Target, a PqqD family protein: MNDKNYQKKKNLKQRNMESKLLLYDLDKGSLIELNNSAKYIWSKIEDKTMDDLINDYAEHYGIEHEIAVIDVITVTDELIKNGFITEM

Starting design, a 65-residue minibinder: SIKVYKFKDAKDLEETFNVTEKQAKAILKEKAKPNPDAKKVYDMLKKAGVSEHAILLIVFALFIN

In silico complex, binder last:
């Protein structure tokens, strides 16, 4: 049971592009590019627990739960590693 | 699906975008001006053969509010 909630870092710049979302951390001077699936996760990450996010992602993309777990965890781990989200 | 780029100092720019130290310092010098001219940086980097994608990231990160 993944009951974690995440909070987006403050002081970010965002730019929505056709196939990606750019996030720039004004404090660290680092930029991350999110493809469409990572962008979907980003849009929902403050509103859902990890379990709910995984289930929503799997339903949205019509994929198996195990695949959705890998995708969502990979994206959230990278966002944490680079300081774009923090665990609450 | 996730790519990370760093812009904190000249070394970050050199390593991330494979630009020269002179080019990296010129980018940061323009950024520090009271009225930065993003087109000047764009033109310099394009003339130097820097990819359109790299220039877009630099301009977005350092020159667009």
């Amino acid at each position: 049971m993944n009951d974690k909630n995440y909070q987006k870092k403050k002081n970010l710049k965002q730019r929505n592009m056709e196939s990606k979302l750019l996030l720039y951390d004004l404090d660290k001077g680092s930029l991350i590019e999110l493809n469409n699936s990572a962008k979907y996760i980003w849009s929902k990450i403050e509103d859902k627990t990890m379990d709910d996010l995984i289930n929503d992602y799997a339903e949205h993309y019509g994929i198996e739960h195990e695949i959705a777990v890998i995708d969502v965890i990979t994206v959230t781990d990278e966002l944490i590693k680079n300081g774009f989200i923090t665990e609450m | 699906s996730i790519k990370v780029y760093k812009f904190k100092d000249a070394k970050d720019l050199e390593e991330t975008f494979n630009v020269t130290e002179k080019q990296a310092k010129a980018i940061l010098k323009e950024k520090a001006k009271p009225n930065p001219d993003a087109k000047k940086v764009y033109d310099m980097l394009k003339k130097a053969g820097v990819s359109e994608h790299a220039i877009l990231l630099i301009v977005f990160a350092l020159f667009i509010n």

The site centred on the target's strands, with neighbouring loops and helices at its edges. The binder's first strand paired with the target backbone from Leu31 to Asn35, while its fourth helix lay across target Met17, Leu22 and Tyr24. All structures and binding outcomes here came from computation, not measurement.

## Variant 1: p.Tyr5Trp

Tyr5, on the binder's strand, rested against target Leu31 and Glu33 and hydrogen-bonded to Glu33. With tryptophan there, predicted affinity fell sharply relative to the starting design, the current lead. The packing and backbone pairing survived, but the Glu33 bond did not, suggesting that tyrosine's hydroxyl mattered.

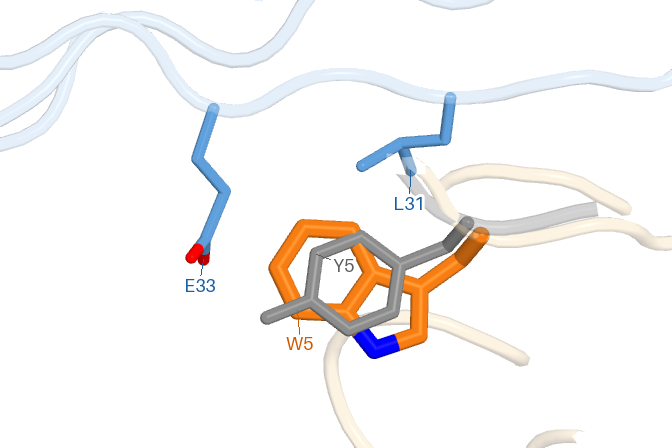
p.Tyr5Trp beside target Leu31 and Glu33, with the old side chain gray, the new one orange and target residues blue. In every panel, a dashed line is a polar contact in that particular model; the text counts only contacts that most of the models share.

## Variant 2: p.Phe60Tyr and p.Ile64Leu

Phe60, on the binder's fourth helix, nestled among target Lys13, Gln14, Arg15, Leu22, Tyr24 and Leu31. The backbone of loop residue Ile64 bonded to target Lys13. With both substituted, the modelled complex was much weaker. Leu64 kept its bond, but Tyr60 packed only against Arg15 and Tyr24. A hydroxyl may have suited this partly greasy pocket poorly, though neither substitution was tested alone.

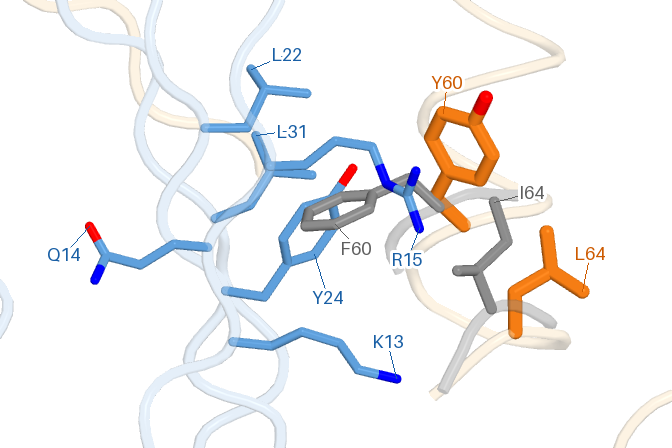
p.Phe60Tyr and p.Ile64Leu with target Lys13, Arg15, Leu22, Tyr24 and Leu31.

## Variant 3: p.Lys8Ile and p.Ala61Val

The binder's loop residue Lys8 grazed target Lys28 and Gly29, while helical Ala61 touched target Tyr24 and bonded to Lys13 through its backbone. These substitutions made predicted binding far weaker. No reliable docked arrangement emerged. Valine's branch may have crowded Tyr24, but either change could have been responsible.

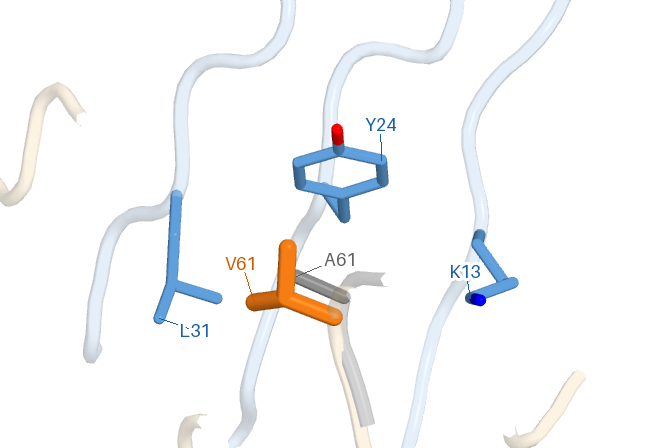
p.Ala61Val near target Lys13, Tyr24 and Leu31.

## Variant 4: p.Phe7Arg

Phe7, just beyond the binder's strand, lay against target Tyr24, Gly29 and Leu31. All told, the arginine variant was predicted to bind much more weakly. Its position on the target was uncertain, plausibly because a charged group had been brought to a hydrophobic patch.

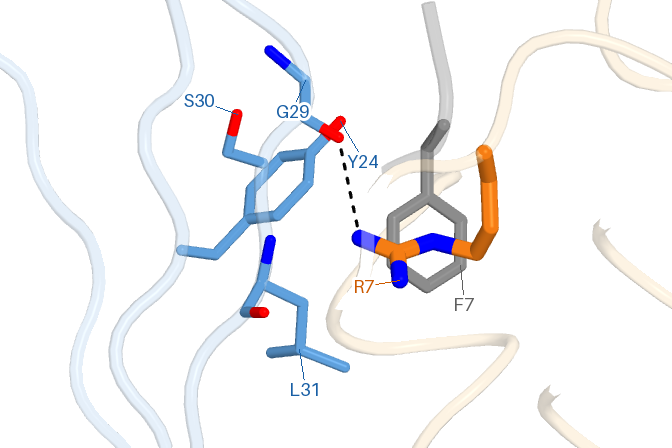
p.Phe7Arg near target Tyr24, Gly29 and Leu31.

## Variant 5: p.Ala61Lys and p.Leu62Phe

Binder Ala61 sat against target Tyr24, which its helical neighbour Leu62 only brushed. In the predictions, this variant performed far worse than the current lead. The binder could not be placed with confidence. Both side chains had grown, so crowding was one possible cause.

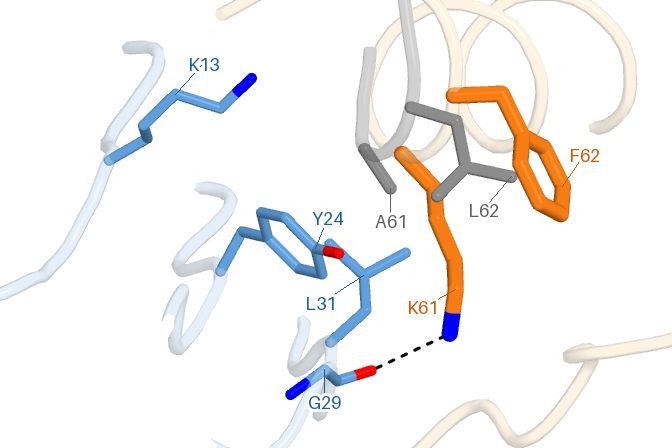
p.Ala61Lys and p.Leu62Phe near target Lys13, Tyr24 and Leu31.

## Variant 6: p.Asn65Arg

The binder's last residue, Asn65, made only glancing contact with target Lys13. Changing it to arginine had essentially no effect on predicted binding, and the current lead stayed. Arg65 was just as peripheral, which probably explained the tolerance.

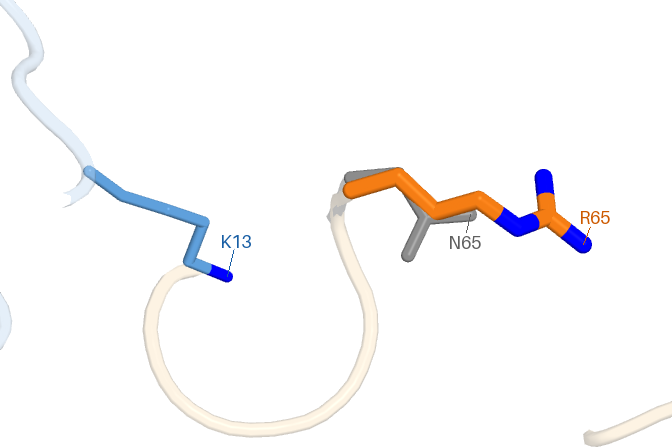
p.Asn65Arg beside target Lys13.

## Variant 7: p.Lys6Glu and p.Leu56Phe

Lys6, on the binder's strand, skimmed target Gly29 and Ser30, and helical Leu56 leaned on target Met17. With both replaced, computed affinity roughly matched the current lead, which was retained. Glu6 hydrogen-bonded to Ser30, and Phe56 reached Leu22 as well as Met17. The extra contacts apparently added little, or were offset by other costs.

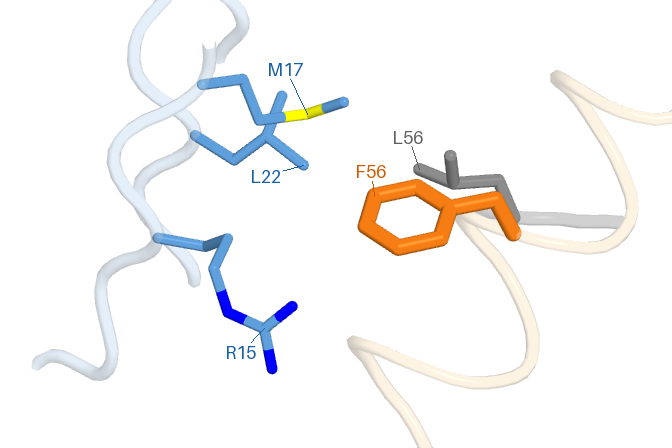
p.Leu56Phe with target Arg15, Met17 and Leu22.

## Variant 8: p.Tyr5Phe and p.Phe60Leu

Binder Tyr5 hydrogen-bonded to target Glu33, and binder Phe60 filled the pocket between target Lys13 and Leu31. When these substitutions were introduced, the predicted complex was far weaker. Phe5 lacked the hydroxyl for that bond, and Leu60 retained only Arg15 and Tyr24. Binder Ala61 also lost its Lys13 bond. New contacts from binder residues 7 and 8 evidently did not compensate.

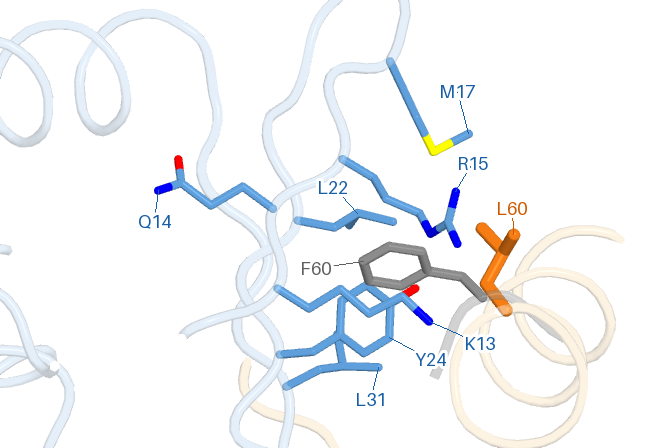
p.Phe60Leu with target Lys13, Arg15, Leu22, Tyr24 and Leu31.

## Variant 9: p.Ser1Leu

Ser1, at the binder's tip, packed against target Asn35 and paired with its backbone. Leucine made predicted binding weaker. The backbone bond remained but the packing disappeared, so a small polar residue may have fitted this loop better.

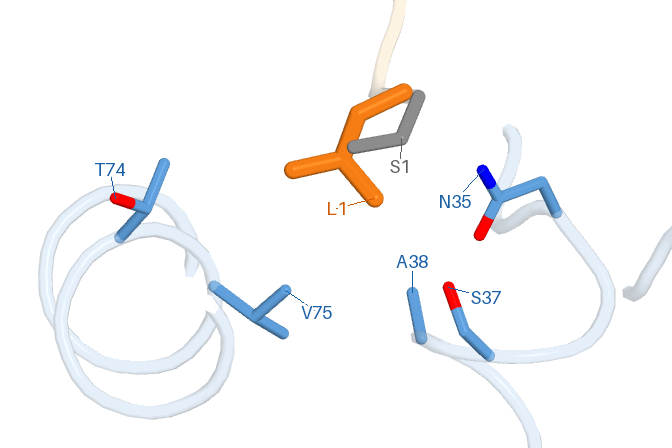
p.Ser1Leu near target Asn35, Ser37 and Ala38.

## Variant 10: p.His53Met and p.Phe60Arg

On the binder's fourth helix, His53 hydrogen-bonded to target Glu33, while Phe60 occupied its pocket. This variant was expected to bind the target far more weakly. It yielded no trustworthy complex. Methionine could not supply histidine's bond, and arginine would have brought positive charge close to target Lys13 and Arg15. Either might have hurt.

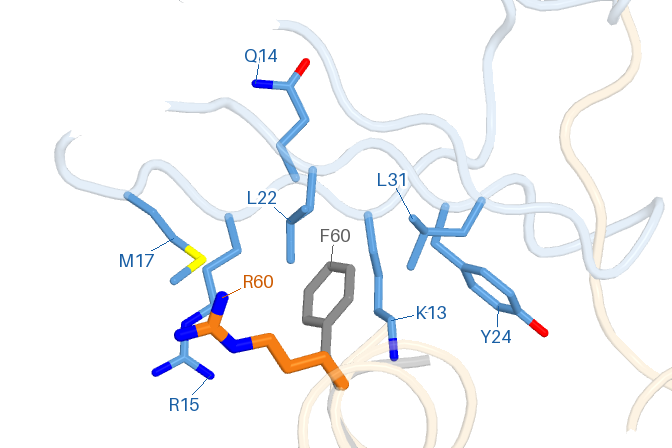
p.Phe60Arg, laid onto the earlier design's pose, with target Lys13, Arg15, Leu22 and Tyr24.

## Variant 11: p.Lys8Arg

Binder Lys8 scarcely reached target Lys28 and Gly29. Against the target, the arginine variant was predicted to perform far worse than the current lead. Yet Arg8 kept the charge and packed against both residues. The contacts did not explain the drop.

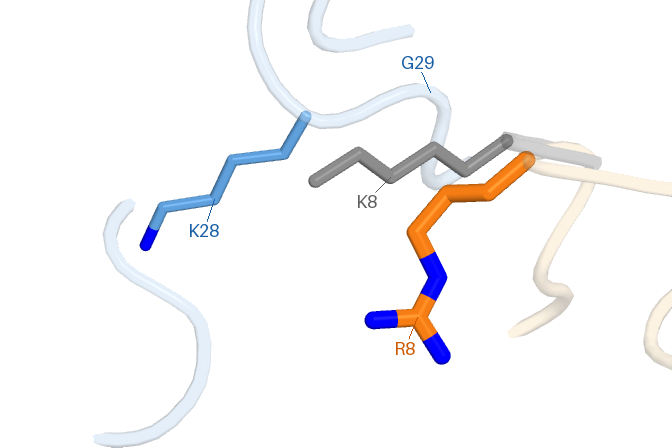
p.Lys8Arg beside target Lys28 and Gly29.

## Variant 12: p.Leu62Ile

Leu62, on the binder's fourth helix, lightly touched target Tyr24. It was changed to isoleucine, and what followed was a large predicted impairment of binding. Ile62 brushed target Lys13 instead, a shift too small to account for this. Branching near the backbone may have disturbed the helix or the binder's own packing.

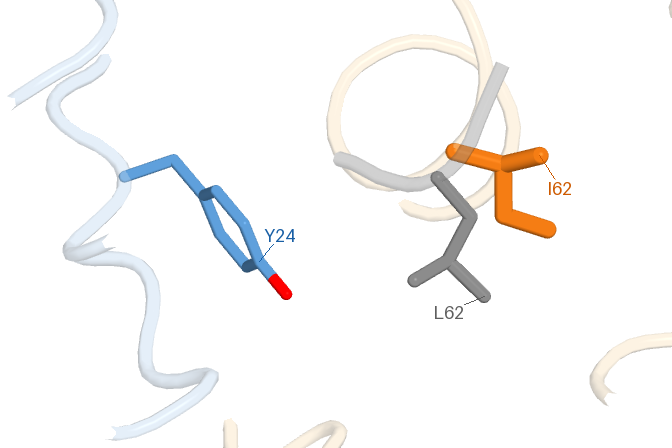
p.Leu62Ile near target Tyr24.

## Variant 13: p.Phe7Leu

Binder Phe7 covered target Tyr24, Gly29 and Leu31 and formed a backbone bond with Gly29. With leucine there, predicted affinity increased, and this variant became the current lead. Leu7 kept that bond and the packing on Tyr24 and Leu31, but no longer pressed on Gly29. Unlike arginine, it preserved the hydrophobic character, and its smaller size perhaps fitted more comfortably.

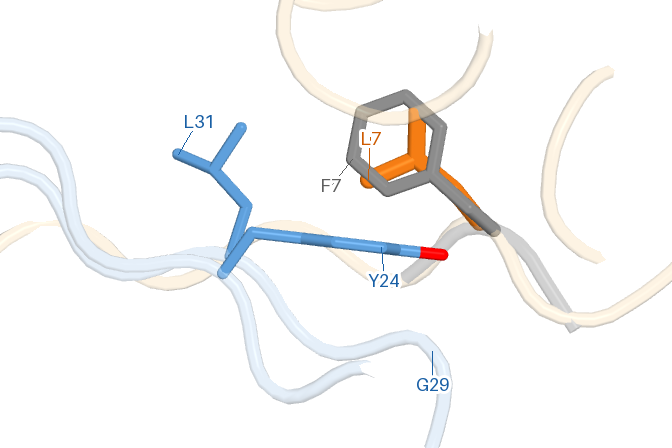
p.Phe7Leu with target Tyr24, Gly29 and Leu31.

## Variant 14: p.Leu7Ser and p.Phe60Asn

Binder Leu7 and Phe60 both rested on target Tyr24 and Leu31. When these substitutions were introduced, the modelled complex was much weaker than the current lead's. No dependable binding arrangement was found, probably because small polar side chains left the shared hydrophobic surface uncovered.

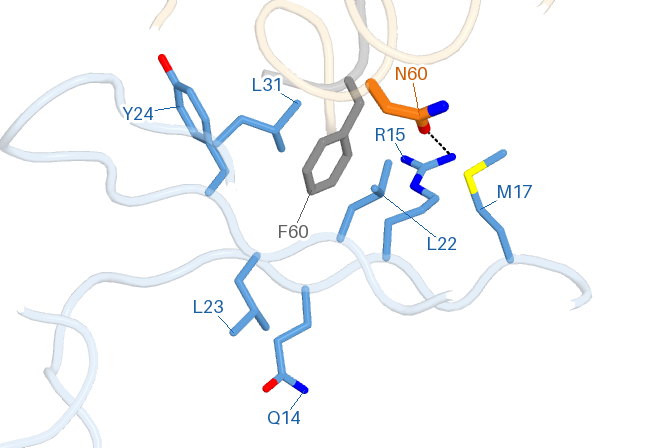
p.Phe60Asn near target Arg15, Leu22, Tyr24 and Leu31.

## Variant 15: p.Tyr5Phe and p.Ala61Gly

Binder Tyr5 packed against and bonded to target Glu33, while binder Ala61 touched target Tyr24. Together, the substitutions made predicted binding weaker. Phe5 lost both interactions with Glu33, Gly61 had no methyl group to offer Tyr24, and binder Ile2 slipped off target Leu34. Any of these losses could have contributed.

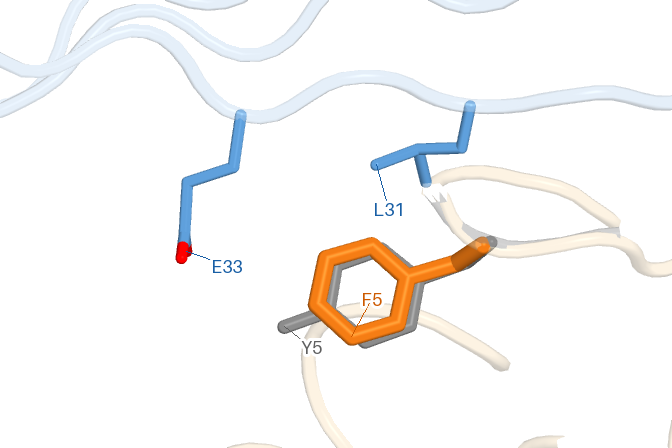
p.Tyr5Phe beside target Leu31 and Glu33.

## Variant 16: p.His53Tyr and p.Phe60Gln

Binder His53 bonded to target Glu33, and binder Phe60 reached into the pocket lined by target Leu22, Tyr24 and Leu31. All told, this variant was predicted to bind far more weakly. Tyr53 kept the Glu33 bond, whereas Gln60 bonded to Arg15 and abandoned the rest of the pocket. Binder Leu7 also lost Tyr24, and Ala61 its Lys13 bond. That made position 60 the likelier cause.

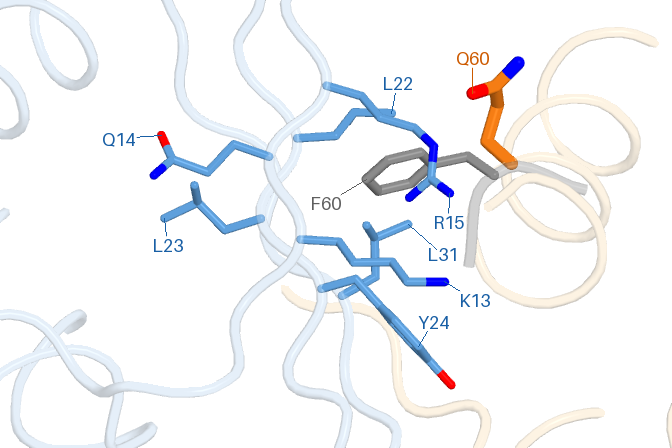
p.Phe60Gln with target Arg15, Leu22, Tyr24 and Leu31.

## Variant 17: p.Thr16His and p.Phe17Met

Thr16 and Phe17, on the binder's first helix, had no lasting contact with the target. In the predictions, this variant performed better than the current lead and replaced it. Neither new residue engaged the target steadily either, so the contacts offered no explanation. An effect on the binder's own fold was possible.

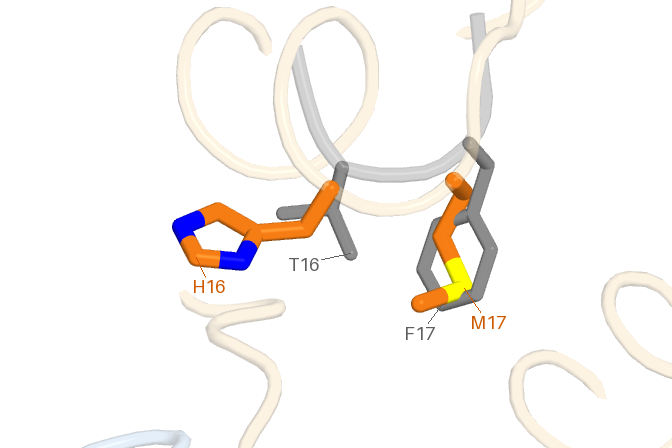
p.Thr16His and p.Phe17Met, with no target residue close enough to be drawn.

## The final design

The best design carried p.Phe7Leu, p.Thr16His and p.Phe17Met. It was predicted to bind far better than the starting design, with a confidently modelled interface.

Final sequence: SIKVYKLKDAKDLEEHMNVTEKQAKAILKEKAKPNPDAKKVYDMLKKAGVSEHAILLIVFALFIN

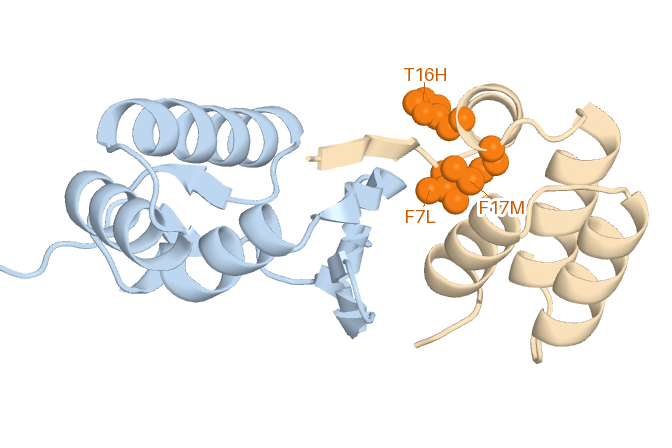
The whole final complex, with the target pale blue, the binder pale orange and side chains that differ from the start as orange spheres.

## What this target wants

The predictions favored a binder strand paired with the target's backbone, with Ser1 beside target Asn35 and the hydrophobic Ile2 and Val4 against target Ile32. Tyrosine was preferred at binder position 5, probably for its bond to target Glu33, which binder His53 also engaged.

They also favored hydrophobic cover over target Leu22, Tyr24 and Leu31, supplied by binder Leu7, Leu57, Phe60 and the small Ala61. Leucine outperformed phenylalanine at position 7. Every variant that replaced Phe60 or Ala61 fared worse, although each carried a second substitution.

The predictions argued against charged or polar side chains on that patch, against losing Tyr5's hydroxyl, and against even the conservative p.Lys8Arg and p.Leu62Ile. Binder position 65 tolerated arginine, and positions 6 and 56 accepted a joint change, but extra contacts did not in themselves improve predicted binding.